Mutations in a nanobody designed against a HigA antidote protein

The target was the HigA family addiction module antidote protein from Pedobacter.

Target sequence: MKRHNGPHINPGELLRDEVIQERGLTIEEGAILLGISTDELNKIYCGENLITKQIAIKISQVFGGNSELWIRIQNSFLNGATT

Starting nanobody, numbered sequentially: QVQLVESGGGLVQPGGSLRLSCAASGSISSDYSMGWYRQAPGKQRELVAHIFSDGSTAYADSVKGRFTISRDNAKNTVYLQMNSLKPEDTAVYYCNEVREGLIGLAFRSGSEYGSWGQGTQVTVSS

A model of the two together, with the target as the first chain:
């Protein structure tokens, strides 16, 4: 994860790199714990699907942290990526 | 610090059933959750089922519809009902207790983030 001039962190990459992989979980195990399909989680990683409020709440339940922070990071990413 | 003891494993024929138990030595805090993992010879430990503190559950695709995780708070015990067992279910089954927010960290750092039992062998063979 890198900050850049005007950084818009991809929340899916943050989830993949700093949360799920950091814990030694496979994508399959992460998807199970989050209650979504592996395909859906892969699309979140790639920025193709949104982290919904329900998924953000589950991330916080499972892995800790603030669910609202995920939504704020995502909104910042989407605003910076809309070109 | 609770201690976890798994029981209920054994030898069973394909199509059979077993009920695993995971008894905790003391009360489990309301912000803890419990999971079952398994490890077959030569394979990595994998998540089988998890029950969260709010009672919701999660299952690996390979066991959905066949396995059911449940808990009895009065007995400080978590169960795994395993039906329609297949040879592929042969493994040592481990139960895990972990504080919510820290799920998965026990793989990396050992018991600091939760507790593991010693395992119970399940063998599905004719």
């Amino acid at each position: 994860m890198k900050r850049h001039n005007g950084p818009h962190i991809n929340p899916g990459e943050l989830l993949r790199d700093e949360v799920i992989q950091e814990r030694g979980l496979t994508i399959e195990e992460g998807a199970i714990l989050l209650g979504i399909s592996t395909d859906e989680l892969n699309k979140i990683y790639c920025g193709e699907n949104l982290i919904t409020k329900q998924i953000a709440i589950k991330i916080s339940q499972v892995f800790g942290g603030n669910s609202e922070l995920w939504i704020r990071i995502q909104n910042s990413f989407l605003n910076g990526a809309t070109t | 610090q609770v201690q976890l003891v798994e029981s209920g494993g054994g030898l069973v024929q394909p199509g059979g059933s077993l009920r695993l138990s995971c008894a905790a030595s003391g009360s489990i805090s309301s912000d803890y959750s419990m999971g079952w993992y398994r490890q077959a010879p030569g394979k990595q430990r994998e998540l089988v089922a998890h029950i969260f503190s709010d009672g919701s559950t999660a299952y690996a695709d390979s066991v959905k519809g066949r396995f059911t995780i449940s808990r009895d708070n009065a007995k400080n015990t978590v169960y795994l009902q395993m039906n329609s067992l297949k040879p592929e279910d042969t493994a040592v089954y481990y139960c895990n207790e972990v504080r919510e927010g820290l799920i998965g960290l026990a793989f990396r750092s050992g018991s600091e983030y939760g507790s593991w039992g010693q395992g119970t062998q399940v063998t599905v063979s004719s």

Binding was never measured, and all structures and effects described here are computational predictions.

The first mutant, G101W in CDR3, had a far lower predicted affinity than the starting design. The backbone of Gly101 had hydrogen-bonded to the backbone of target Gln61, Val62 and Gly64, whereas the mutant had no reliable binding pose. So close an approach between main chains probably left no room for an indole ring.

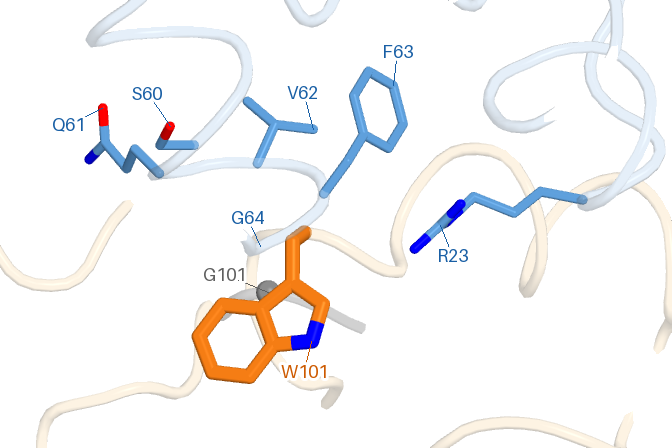
G101W overlaid on the parent's pose near target Gln61, Val62 and Gly64, with the old side chain in gray, the new in orange and target residues in blue. Each close-up shows one of several predicted models, with close polar atoms joined by dashes; a bond that most other predictions lack is treated as absent in the text.

L105M left predicted affinity essentially unchanged. Methionine lay against target Arg23 as leucine had, consistent with either nonpolar chain suiting the arginine's aliphatic stem. The binder's Gly101 bond to target Gly64 and its Arg108 salt bridge to target Glu22 were lost without evident cost.

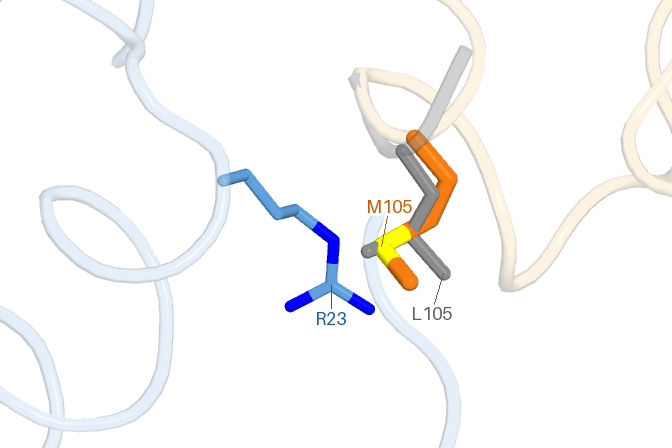
L105M beside target Arg23.

In CDR2, Y59M was predicted to have little effect on binding. Both side chains only grazed target Ile32, so the aromatic ring had probably contributed little.

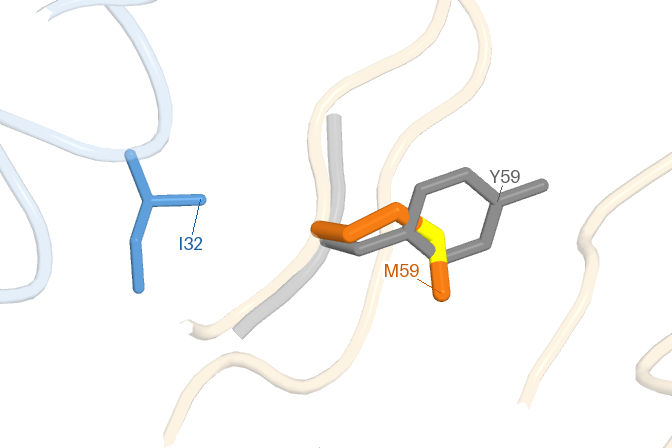
Y59M beside target Ile32.

I103E was predicted to impair binding severely. Ile103 had rested on target Leu33 and Val62 while hydrogen-bonding through its backbone to Arg23 and Val62. The mutant could not be placed with confidence, plausibly because burying a carboxylate against this nonpolar patch is costly.

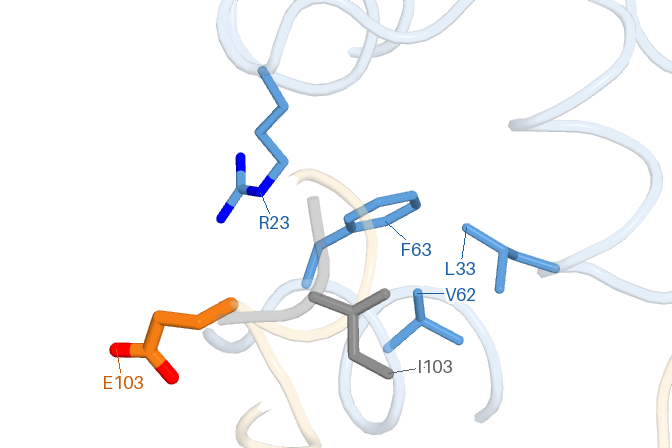
I103E overlaid on the parent's pose among target Arg23, Leu33 and Val62.

With L105E+E112G, predicted affinity stayed about the same. Glu105 kept the packing on target Arg23 and added a salt bridge to it, while position 112 had no persistent contact in either form. Elsewhere, binder Asp54, Gly104 and Phe107 gained contacts, but Leu47 lost target Glu29 and His50 lost target Leu33. These shifts may have cancelled out, and the starting design remained the parent.

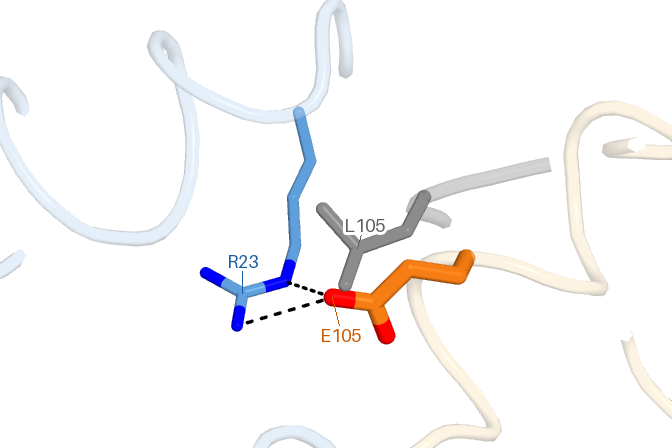
L105E beside target Arg23.

Predicted affinity decreased with G104S+R108G. Gly104 had lightly touched target Arg23 and Leu25, and Arg108 had paired with Glu22, but the mutant gave no dependable pose. Since L105M had shed that salt bridge harmlessly, an altered loop conformation may have mattered more, although the two mutations were not separated.

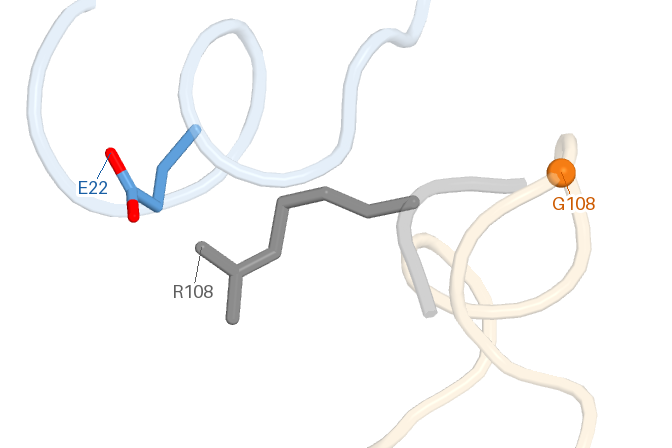
R108G overlaid on the parent's pose near target Glu22.

F52I, in CDR2, sharply lowered predicted affinity. The phenyl ring had packed against target Lys58 and Val62, and without it the binder's placement became uncertain. Isoleucine is also hydrophobic, which suggested that the ring's flat shape or reach mattered.

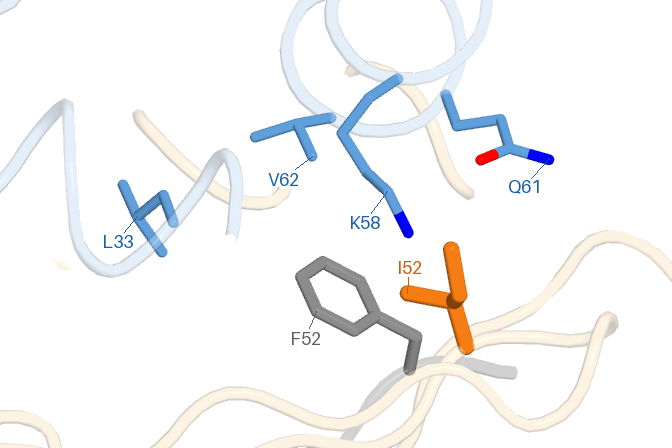
F52I near target Lys58 and Val62.

L102Q+L105V was predicted to improve binding and became the parent. Gln102, like the leucine before it, only brushed target Val62. At position 105, packing on target Arg23 gave way to a main-chain hydrogen bond with that residue, while binder Arg108 lost its salt bridge to target Glu22. The shorter, branched valine may have let the loop settle closer, but neither mutation was tested alone.

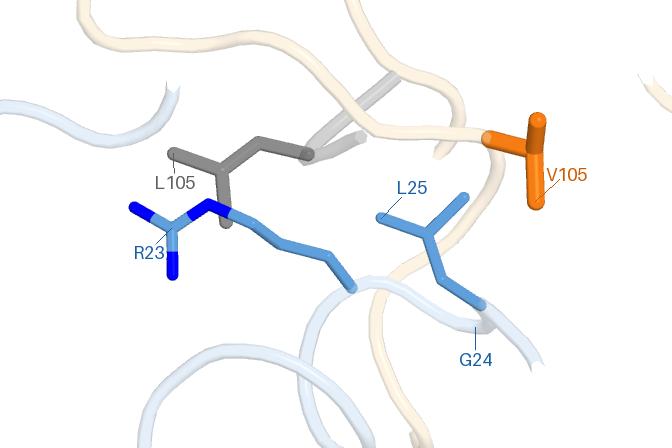
L105V near target Arg23, Gly24 and Leu25, with the old binder overlaid on the new pose.

Against this parent, F52T had a much lower predicted affinity. No well-defined complex emerged, presumably because the small, polar threonine could not cover target Lys58 and Val62 as phenylalanine had.

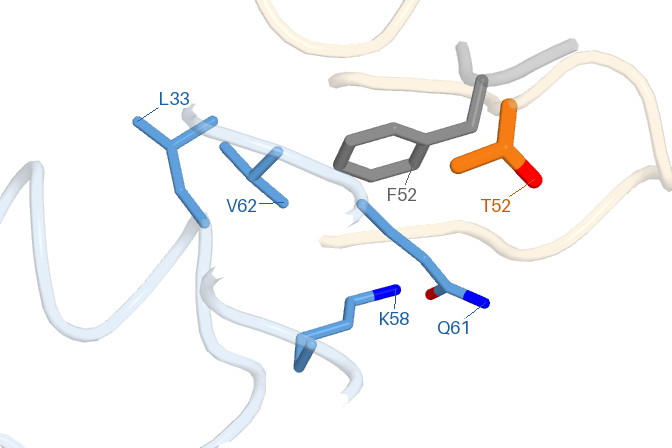
F52T near target Lys58 and Val62.

F52I+I103T was predicted to impair binding, although a pose was retained. Ile52 touched target Lys58 and Gln61 but, unlike phenylalanine, missed Val62. Thr103 preserved isoleucine's contacts with target Leu33 and Val62 and added a side-chain hydrogen bond to the Val62 backbone. Binder Asp54 and Phe107 gained contacts, while Leu47 lost its hydrogen bond to target Glu29. Given the earlier F52I result, the missing ring was the likelier cause of the decline.

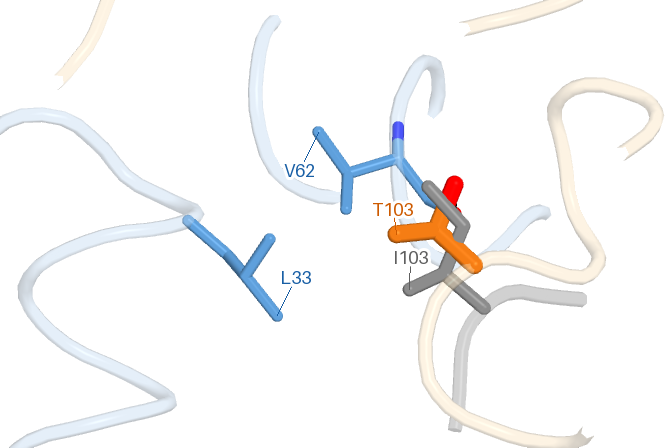
I103T beside target Leu33 and Val62.

Predicted affinity increased with A106D, which was carried forward. Ala106 had made no lasting contact, whereas Asp106 packed on target Gly24 and formed a main-chain hydrogen bond with Arg23. No salt bridge appeared, so the benefit seemed to come from the positioning of the loop more than from charge pairing.

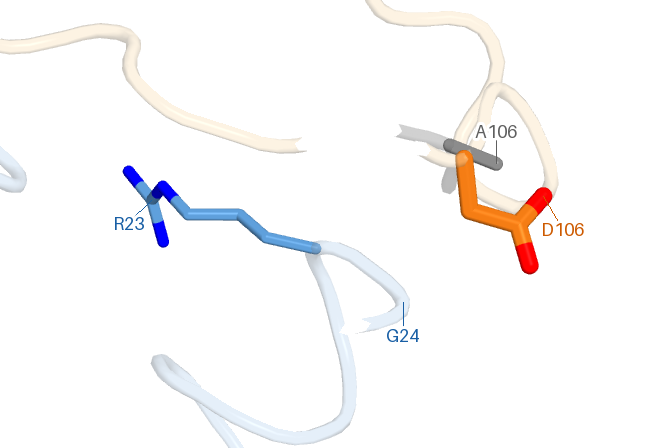
A106D beside target Arg23 and Gly24.

V105L+R108T made no appreciable difference to predicted affinity and was not retained. In this parent, Val105 bonded to the backbone of target Arg23 and packed on Gly24 and Leu25, while the restored leucine simply lay against Arg23. Position 108 exchanged a glancing contact with target Gln21 for one with Arg23. Binder Asp106 and Tyr113 lost contacts with Arg23 as Phe107 gained target Leu25, suggesting that the loop had several comparable arrangements.

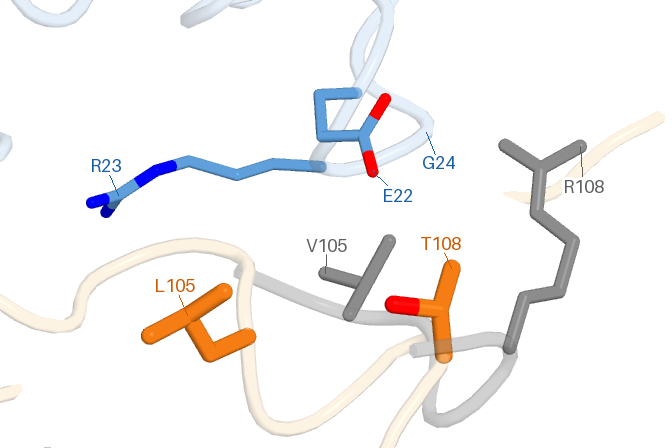
V105L+R108T near target Glu22, Arg23 and Gly24, with the old binder overlaid on the new pose.

F52W caused a large decrease in predicted affinity. The packing on target Lys58 and Val62 was replaced by no consistent binding mode. Aromaticity was evidently insufficient, and the larger indole may not have fitted.

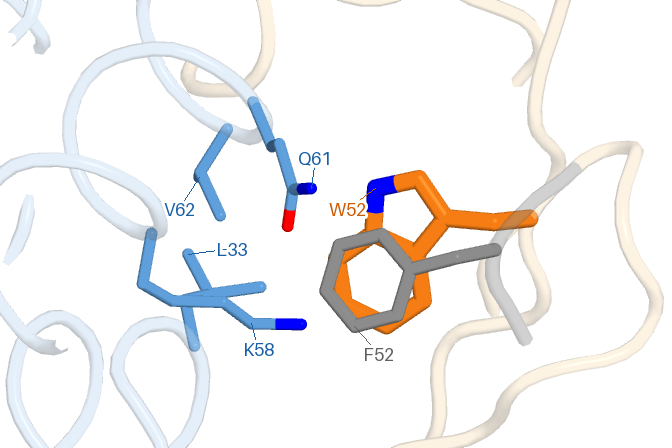
F52W near target Lys58 and Val62.

Predicted affinity was also far lower for F52P, whose pose was unresolved. Proline probably could not reach across target Lys58 and Val62, and its constrained backbone may have distorted CDR2.

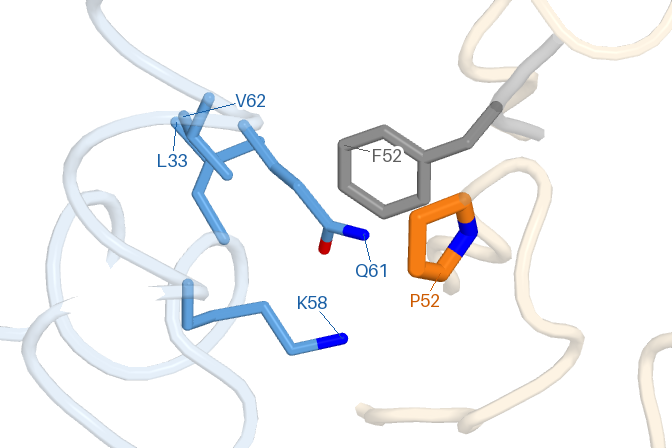
F52P near target Lys58 and Val62.

D54G+Y113G was predicted to impair binding greatly. Asp54 had made only marginal contact with target Gln61, but Tyr113 had packed on Arg23, and the mutant lacked a credible pose. Either the loss of that ring or the added flexibility in CDR2 and CDR3 could have been responsible.

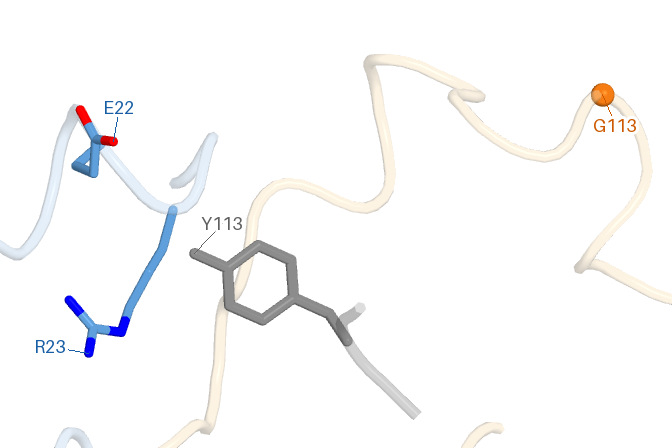
Y113G overlaid on the parent's pose near target Glu22 and Arg23.

For F52Q+R108H, predicted affinity decreased steeply, and the binder again had no settled position. Arg108 had scarcely reached target Gln21 in the parent. The polar amide replacing the ring over target Lys58 and Val62 was therefore the more probable cause, in line with the other mutations at position 52.

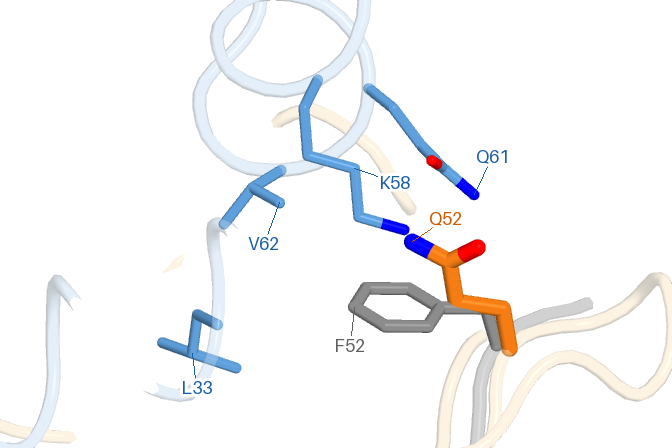
F52Q overlaid on the parent's pose near target Lys58 and Val62.

F107R gave a higher predicted affinity and became the parent. Phe107 had by then no stable contact with the target. Arginine packed on target Gly24, hydrogen-bonded to its backbone and formed a salt bridge with Glu29. A long, cationic side chain appeared well suited to this combination of an accessible carbonyl and a nearby carboxylate.

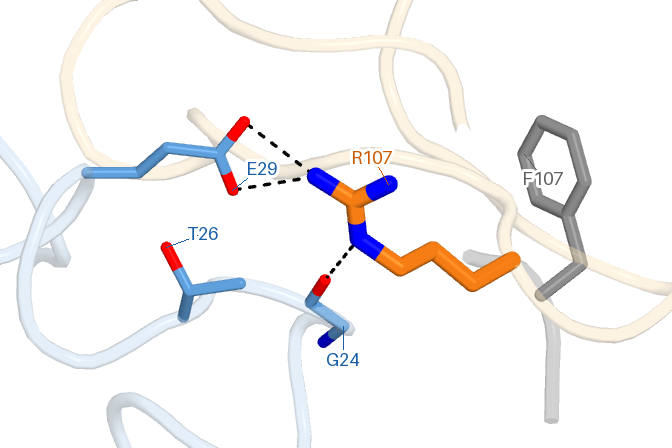
F107R near target Gly24, Thr26 and Glu29, with the old binder overlaid on the new pose.

E100D+D106A was predicted to improve binding further and was kept. Position 100 remained in slight contact with target Gln61. Asp106 had disengaged in the Arg107 parent, whereas the restored alanine made main-chain hydrogen bonds with target Arg23 and Gly24. Binder Arg108 also packed on target Glu22, regained the salt bridge to it and bonded to the backbone of Asp17. The preferred residue at 106 thus seemed to depend on its neighbours, although the contribution of E100D could not be separated.

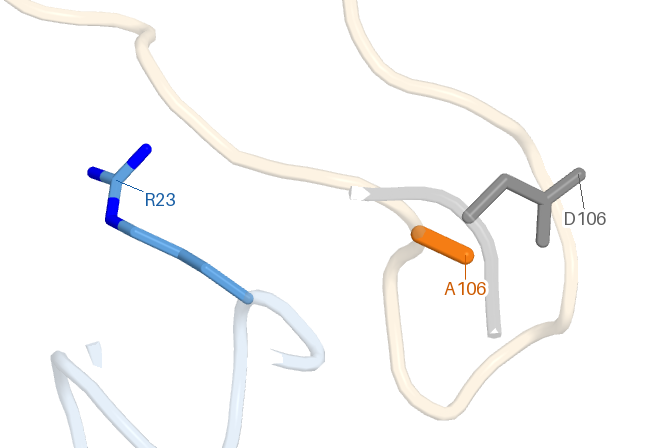
D106A beside target Arg23.

This mutant was the best design overall, differing from the start by E100D+L102Q+L105V+F107R. Its predicted affinity was far higher than that of the starting nanobody, and its interface was modelled with confidence, although Arg107 was no longer among the main contacts.

Final sequence: QVQLVESGGGLVQPGGSLRLSCAASGSISSDYSMGWYRQAPGKQRELVAHIFSDGSTAYADSVKGRFTISRDNAKNTVYLQMNSLKPEDTAVYYCNEVRDGQIGVARRSGSEYGSWGQGTQVTVSS

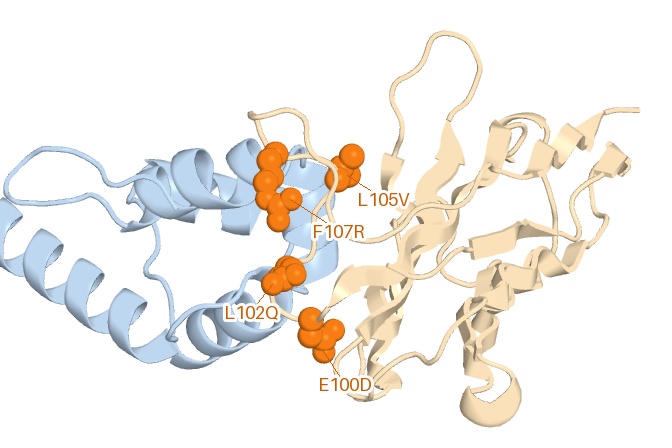
The final complex, with the target in pale blue, the binder in pale orange and side chains that differ from the start as orange spheres.

Taken together, the predictions favored a binder that covered the target's nonpolar surface at Ile32, Leu33 and Val62 and the adjacent Lys58. Phenylalanine at binder position 52 outperformed every replacement tried, whether smaller, larger or polar. Position 103 suited isoleucine, while threonine kept the local contacts in a mutant of lower predicted affinity. Binder Leu47, His50 and Ala58 completed this surface but were never varied. Glycine at 101 allowed close backbone pairing with target Gln61, Val62 and Gly64.

Around target Arg23 and Gly24, the predictions favored main-chain hydrogen bonds from binder positions 105 and 106, with Tyr113 resting on Arg23. The shape of the loop seemed to matter more there than any one side chain. Arginine at 107 was beneficial when introduced near target Glu29, and Arg108 could pair with Glu22, although that salt bridge was dispensable in several mutants. The changes most clearly disfavored were replacement of Phe52, bulk at 101 and negative charge at 103, together with the paired mutations G104S+R108G and D54G+Y113G.